# Nanobody design against a LytTR family DNA-binding domain-containing protein

The target was a LytTR family DNA-binding domain-containing protein from Cyclobacteriaceae.

Target sequence: MPVSKIYLLESVGNYVRVFYENQQPLLHKSLTYLEQKLPEDLFFRANRQYMFNLDFISQIEPYFNSTLLIVMKSGHKIDLSQRQSAKFREITGV

Starting nanobody (VHH), numbered sequentially: QVQLQESGGGLVQPGGSLRLSCAASGSVDSIRFNGWYRQPPGKQREWVATIFRDGIAVYADSVKGRFAISRDNAKNTVYLQMNDLKPEDTAVYYCNAVYSSALSWGQGTQVTVSS

Here is the predicted structure of the unmutated complex.
């Protein structure tokens, strides 16, 4: 499974749902573990529940409390936490 | 490492246009995204625009509709097309390149909008 084609990672209980093409396999790992293993040039941690691939962004919108909303090409809408919104703005300028 | 060189700055009248270029050399395949920033006289550097690898662009409110960021992958060059320029657009413009292990800045190019 090419890592570059993974577009979204979702925490579901003790598993991570991996969004890859039309498949959503479950992996018995944490998002925190995967954050340390996956290329940081491809992925960004959005919050406790989501990590997304920067290459699959469709839109970036302002959201409540100075946070950011990421609209993925898949149609998923992912809220960045306040901390992660600040980090995202710092690296991208947005 | 990535080295960046800006060009295209100059003196222009209000309402005019300029196109800035940011040529990249070195490890260009590792670039995640590129940005343009500007530093007006006596002020802190401020963000202007960002372009992601897939071509999605985001702009500061002050330049939306007037500026366009683009990238030519064959030339490893990022552009900033600046239209309807105003005196408040006067600044040194810097490009950057962000990649996982490093961040590179150009040396800057002066844009002056004055009658």
């Amino acid at each position: 499974m090419p890592v570059s084609k993974i577009y979204l990672l979702e925490s579901v209980g003790n598993y991570v749902r991996v969004f890859y093409e039309n498949q959503q396999p479950l992996l018995h790992k944490s998002l925190t573990y995967l954050e340390q293993k996956l290329p940081e040039d491809l992925f960004f941690r959005a919050n406790r529940q989501y990590m997304f691939n920067l290459d699959f962004i469709s839109q970036i919108e302002p959201y409540f409390n100075s946070t950011l909303l990421i609209v993925m090409k898949s149609g998923h809408k992912i809220d960045l936490s306040q901390r992660q919104s600040a980090k995202f703005r710092e690296i991208t300028g947005v | 490492q990535v080295q960046l060189q800006e060009s295209g700055g100059g003196l222009v009248q209000p309402g005019g246009s300029l196109r800035l270029s940011c040529a990249a050399s070195g490890s260009v395949d590792s670039i995640r995204f590129n940005g343009w920033y500007r530093q007006p006289p006596g002020k802190q550097r401020e963000w202007v625009a960002t372009i992601f690898r897939d071509g999605i662009a985001v702009y500061a409110d002050s330049v939306k509709g007037r500026f366009a960021i683009s990238r030519d992958n064959a030339k490893n060059t990022v552009y900033l097309q600046m239209n309807d320029l105003k005196p408040e657009d006067t600044a040194v413009y810097y490009c950057n390149a962000v990649y996982s292990s490093a961040l590179s800045w150009g040396q800057g190019t002066q844009v002056t909008v004055s009658s």

All structures and binding outcomes here are computational predictions, and none came from an assay.

## CDR2 and its neighbours

The first design carried I56L in CDR2, and the target was predicted to find it a tighter partner. Isoleucine had only grazed target I57 and S58, whereas leucine settled against both. The two side chains are the same size, so branching farther from the backbone probably fitted this surface better. Binder D54 also gained contact with target D55, while binder V58 eased away from target V94. This design became the parent, the best so far and the base for further mutations.

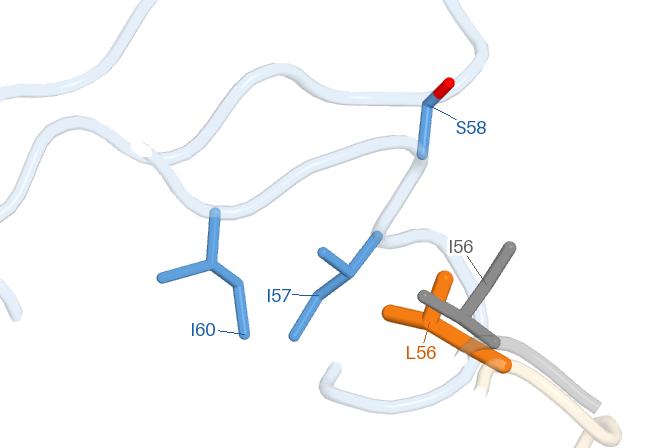
I56L beside target I57, S58 and I60, with the old side chain in gray, the new one in orange and target residues in blue. Here and below, any dashes link polar atoms that lie close in one sampled model; only those that persist from model to model count as bonds in the text.

For R32Y, F52Y, L56F and V58I together, the predicted outcome was a large loss of affinity. In the parent, R32 in CDR1 hydrogen-bonded to the backbone of target E40, and F52 nestled among target I57, I60, F88 and T92. The variant could not be placed reliably on the target. Larger side chains may have crowded CDR2, but no single mutation could be blamed from this design, and the parent was kept.

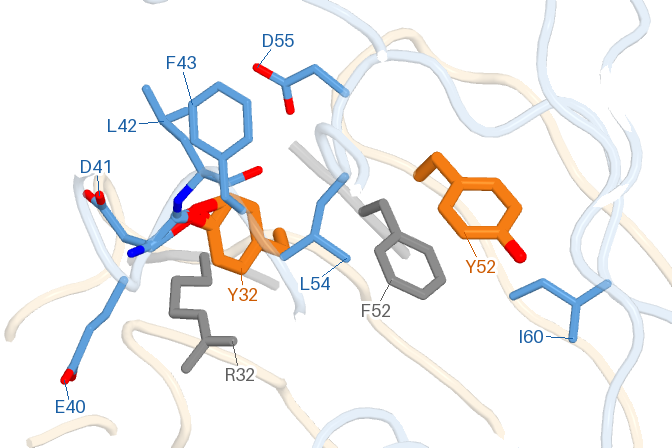
R32Y and F52Y with target E40, D41, L54, D55 and I60.

Binding after T50Q, R53Y, D54T and V58Y, all in CDR2, was predicted to be far weaker. The parent's T50 hydrogen-bonded to the backbone of target T92, while its R53 and D54 formed salt bridges with target D41 and K73, respectively. The mutations removed both charges and lengthened the side chain at position 50. With no dependable model of the complex, their effects could not be separated, and all were dropped.

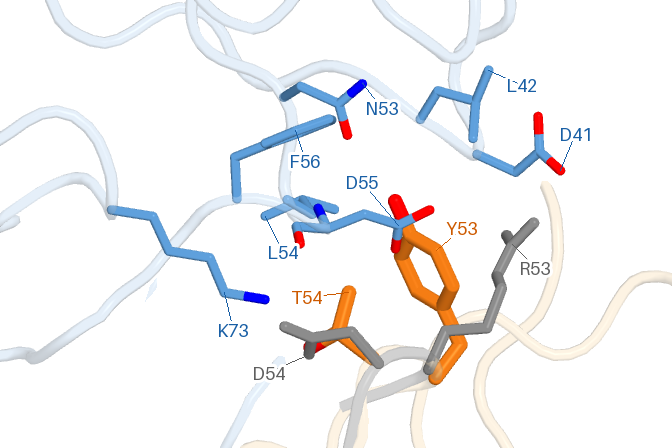
D54T and R53Y laid onto the parent's pose, near target D41, D55 and K73.

According to the model, T50Y alone likely diminished binding greatly. No convincing arrangement emerged for it, and it was discarded. Threonine had held its hydroxyl close to the backbone of target T92. Tyrosine carries its hydroxyl at the far end of a rigid ring, probably too far out to make the same bond.

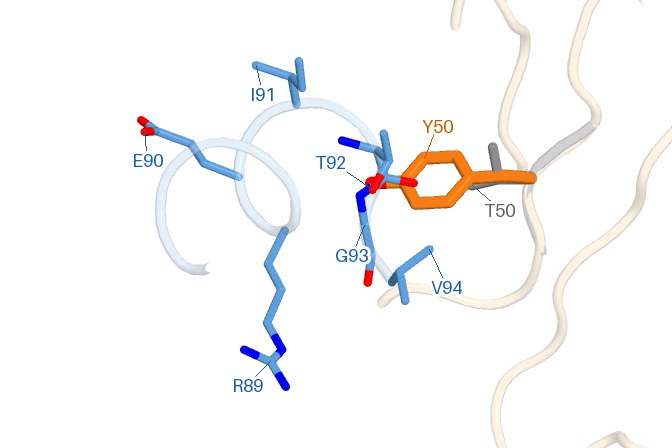
T50Y laid onto the parent's pose, beside target I91, T92, G93 and V94.

With F52L, R53N and L56Q in CDR2 and S100G in CDR3, the nanobody was expected to be a much looser partner. The set removed the ring lying against target I60 and F88, the charge paired with target D41, and the leucine on target I57. Binder S100 had only skimmed target E40. The new contacts were too uncertain to read, though the loss of both hydrophobic and charged anchors was a plausible cause. The parent stayed.

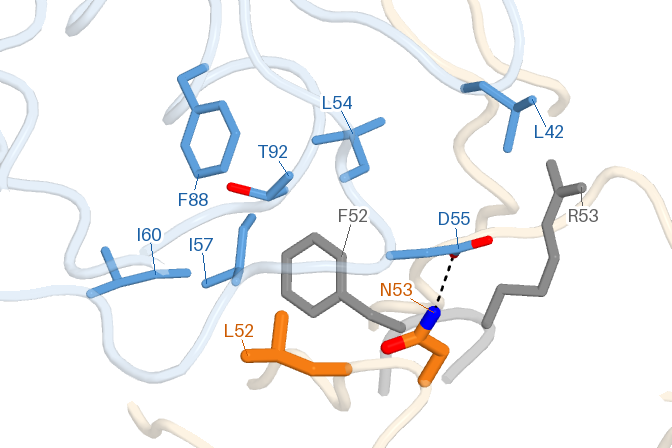
F52L and R53N with target D55, I57, I60, F88 and T92.

For F52Y on its own, the prediction was a steep loss of affinity, so it was rejected. The mutation added only a hydroxyl to the ring held among target I57, I60, F88 and T92, yet no reliable binding mode remained. This largely nonpolar pocket may have offered neither room nor a hydrogen-bond partner for it. F52Y could therefore have been enough to sink the earlier combination that included it.

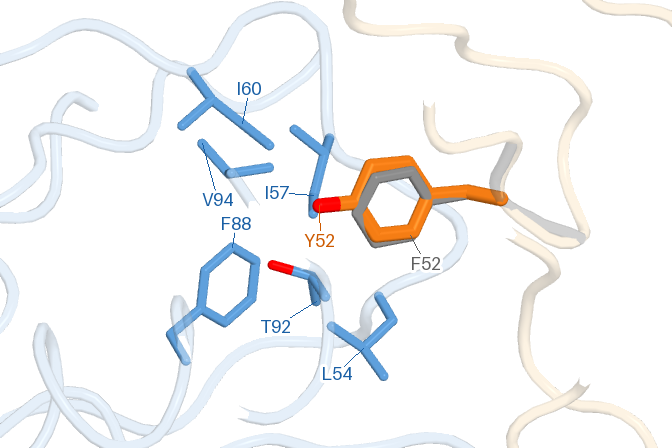
F52Y laid onto the parent's pose, among target I57, I60, F88 and T92.

Computed binding after L56R was much weaker, and leucine was retained. It had rested on target I57 and S58, whereas the arginine variant had no trustworthy placement. A long, charged side chain presumably suited this spot less well than either leucine or isoleucine.

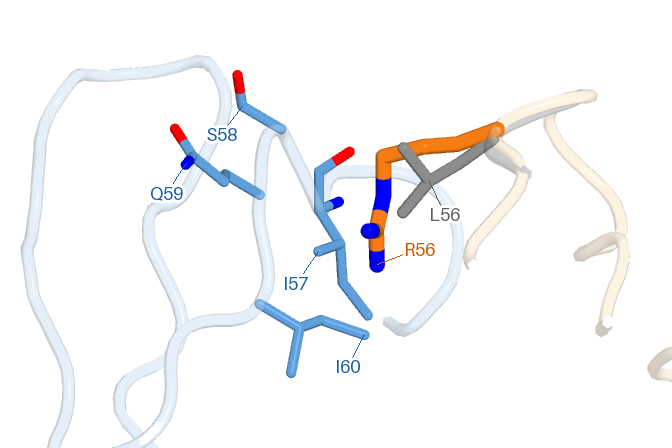
L56R laid onto the parent's pose, next to target I57, S58, Q59 and I60.

By the model's account, R53I likely reduced binding sharply. Isoleucine lay against target D55 but could not replace arginine's salt bridge to target D41. Binder F52 also lost contact with target F88, and binder D54 with target D55, although binder V58 regained target V94. A hydrocarbon side chain seemed a poor match for these acidic residues, and R53 was kept.

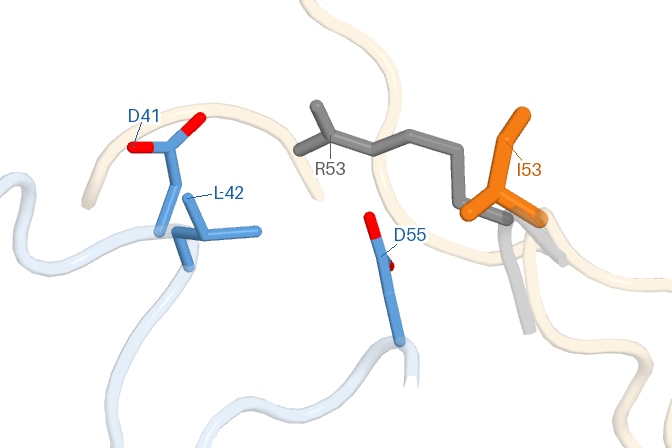
R53I with target D41, L42 and D55.

## CDR1 and CDR3 around target D41 and I91

Engineering in R32G, R53Y, D54Y and S100K made the nanobody a far looser partner in the prediction. G32 lacked arginine's hydrogen bond to the backbone of target E40, and K100 only brushed target E40 and D41. Both tyrosines leaned on target D55, and Y54 also on target K73, but both CDR2 salt bridges were gone. New contacts elsewhere, including a hydrogen bond from binder S101 to target E40, apparently did not compensate. The set was not carried forward.

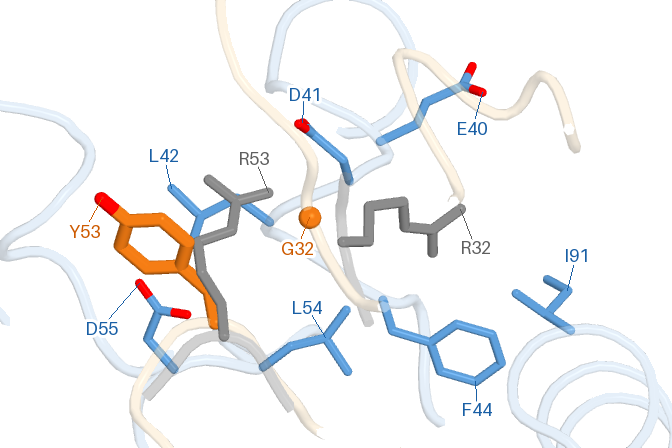
R32G and R53Y with target E40, D41, L42 and D55.

For F33K in CDR1, the predicted outcome was a large drop in affinity, leaving the parent unchanged. Phenylalanine had covered target I91 and T92 in a helix, and the lysine variant could not be positioned with confidence. Putting a charge against this mostly nonpolar surface was the likely cost.

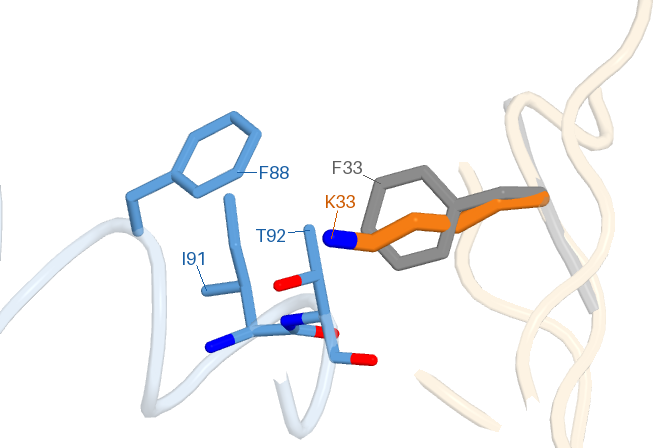
F33K laid onto the parent's pose, near target F88, I91 and T92.

Binding after V98Y in CDR3 was predicted to be stronger. Valine had scarcely reached target I91, while tyrosine lay against both I91 and D41. In the binder's framework, Y37 and W47 gained hydrogen bonds to the backbone of target G93 and T92, respectively, and in CDR2, R53 came against target D55. The larger ring probably filled a gap and helped seat the nanobody. This design, with I56L and V98Y, became the parent.

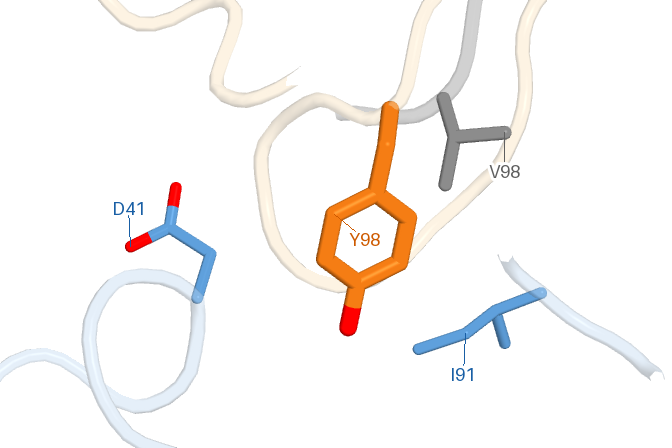
V98Y with target D41 and I91.

## CDR2 along target L54 to I60

From what the model said, F52N likely diminished binding severely, and it was set aside. Asparagine made only glancing contact with target L54 and I57, giving up phenylalanine's packing in the pocket. Binder F33 reached target F88 and binder R32 gained a hydrogen bond to the backbone of target D41, but these apparently could not offset a small polar residue in a hydrophobic site.

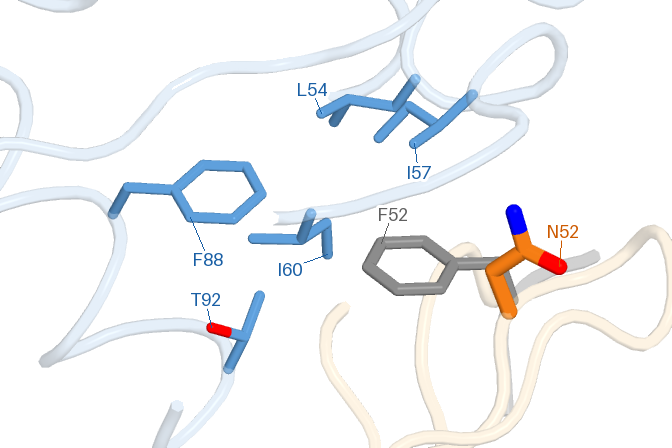
F52N among target L54, I57, I60, F88 and T92.

With D54N built into the binder, the target was predicted to find it a tighter partner. Aspartate had formed a salt bridge with target K73. Asparagine gave that up but still touched target D55 and K73, and it hydrogen-bonded to the backbone of target D55 and I57. An amide can donate as well as accept hydrogen bonds, and removing a negative charge beside target D55 may also have helped. D54N joined the parent.

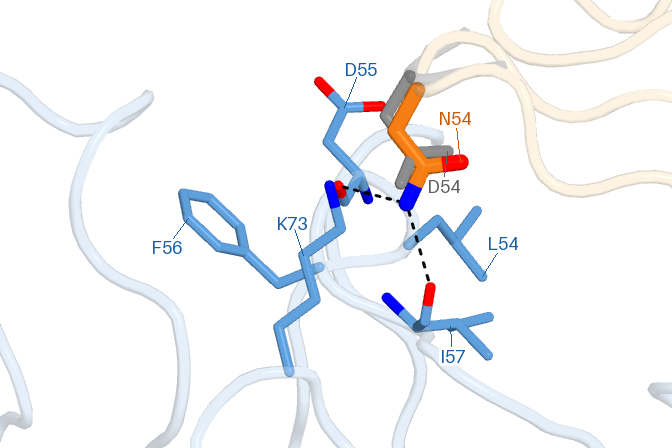
Binder D54N with target D55, F56, I57 and K73.

## The CDRs between target D41 and T92

For R32Y, F33N, R53N and L103K, the computed outcome was a major loss of affinity. In this parent, R32 formed a salt bridge with target D41, which Y32 replaced with packing alone. N33 hardly reached target I91 and T92, and N53 had little contact with target D55. K103 in CDR3 gained a hydrogen bond to the backbone of target E90, but binder Y37 and W47 lost their hydrogen bonds, and binder F52 lost target I57. The losses probably added up, and the whole set was dropped.

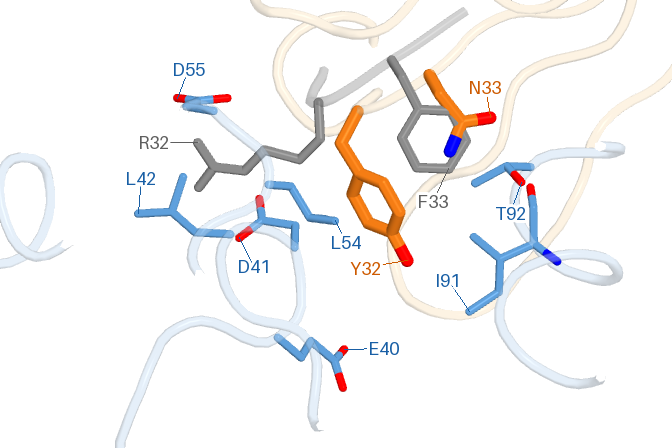
R32Y and F33N with target D41, L42, I91 and T92.

Modelled binding after R32A, F33L, S100G and A102V was stronger. A32 still touched target D41 without the salt bridge, and L33 kept target T92 while releasing I91. G100 preserved a hydrogen bond to target D41, made through the binder's backbone, and position 102 had no stable contact before or after. Binder R53 now formed a salt bridge with target D55, perhaps helped by a less bulky CDR1. The contacts explained the gain only partly, and no one mutation could be credited. All four entered the parent.

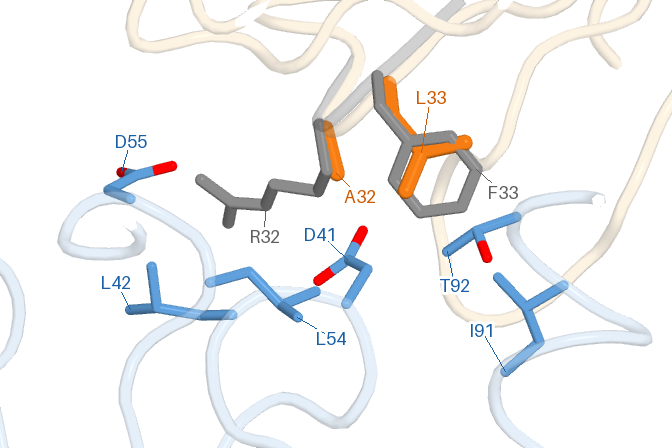
F33L and R32A with target D41, D55, I91 and T92.

The model indicated that F52R likely weakened binding drastically, so phenylalanine stayed. No credible complex was obtained. Arginine would have brought a charge among target I57, I60, F88 and T92, and the result agreed with F52Y and F52N in suggesting that this pocket disfavored polar groups.

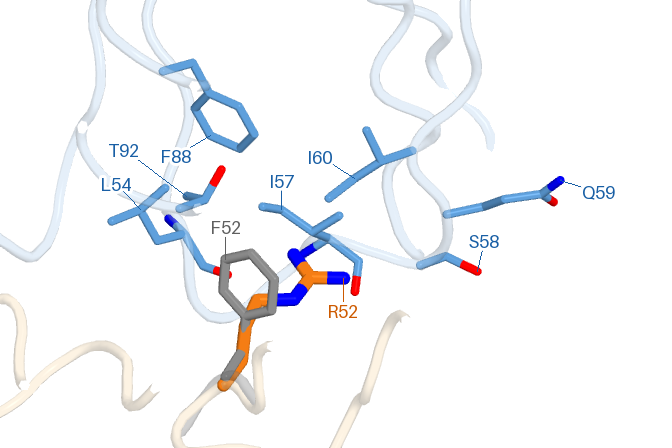
F52R laid onto the parent's pose, among target I57, I60, F88 and T92.

## The whole interface

The best design carried R32A, F33L, D54N, I56L, V98Y, S100G and A102V. It was predicted to bind far better than the starting nanobody, with a confidently modelled interface.

Final sequence: QVQLQESGGGLVQPGGSLRLSCAASGSVDSIALNGWYRQPPGKQREWVATIFRNGLAVYADSVKGRFAISRDNAKNTVYLQMNDLKPEDTAVYYCNAYYGSVLSWGQGTQVTVSS

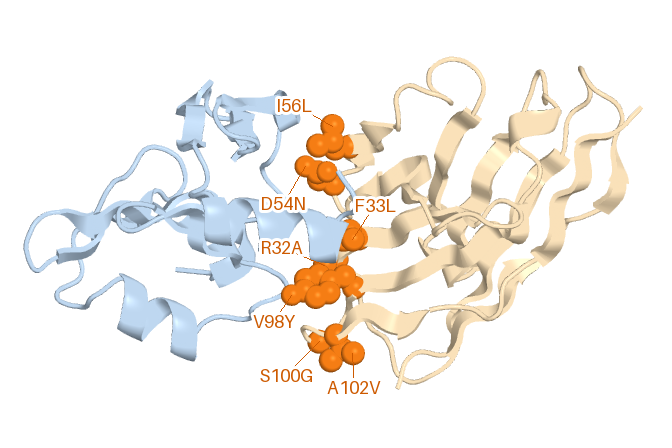
The final complex, with the target in pale blue, the binder in pale orange and side chains that differ from the start as orange spheres.

The predictions favored a hydrophobic center, with binder F52 among target I57, I60, F88 and T92. Around it they favored leucine at binder position 56, a nonpolar residue at 33, and tyrosine at 98 to span target D41 and I91. Hydrogen bonds to the target's backbone came from binder Y37, W47, a short T50 and a neutral N54, while binder R53 supplied a positive charge for the nearby target aspartates. Small residues were acceptable at binder positions 32 and 100, at least in the final combination.

The predictions argued against polar or charged groups at binder position 52, even one added hydroxyl. They also disfavored a positive charge at 33 or 56, a bulky ring at 50, and giving up the arginine at 53.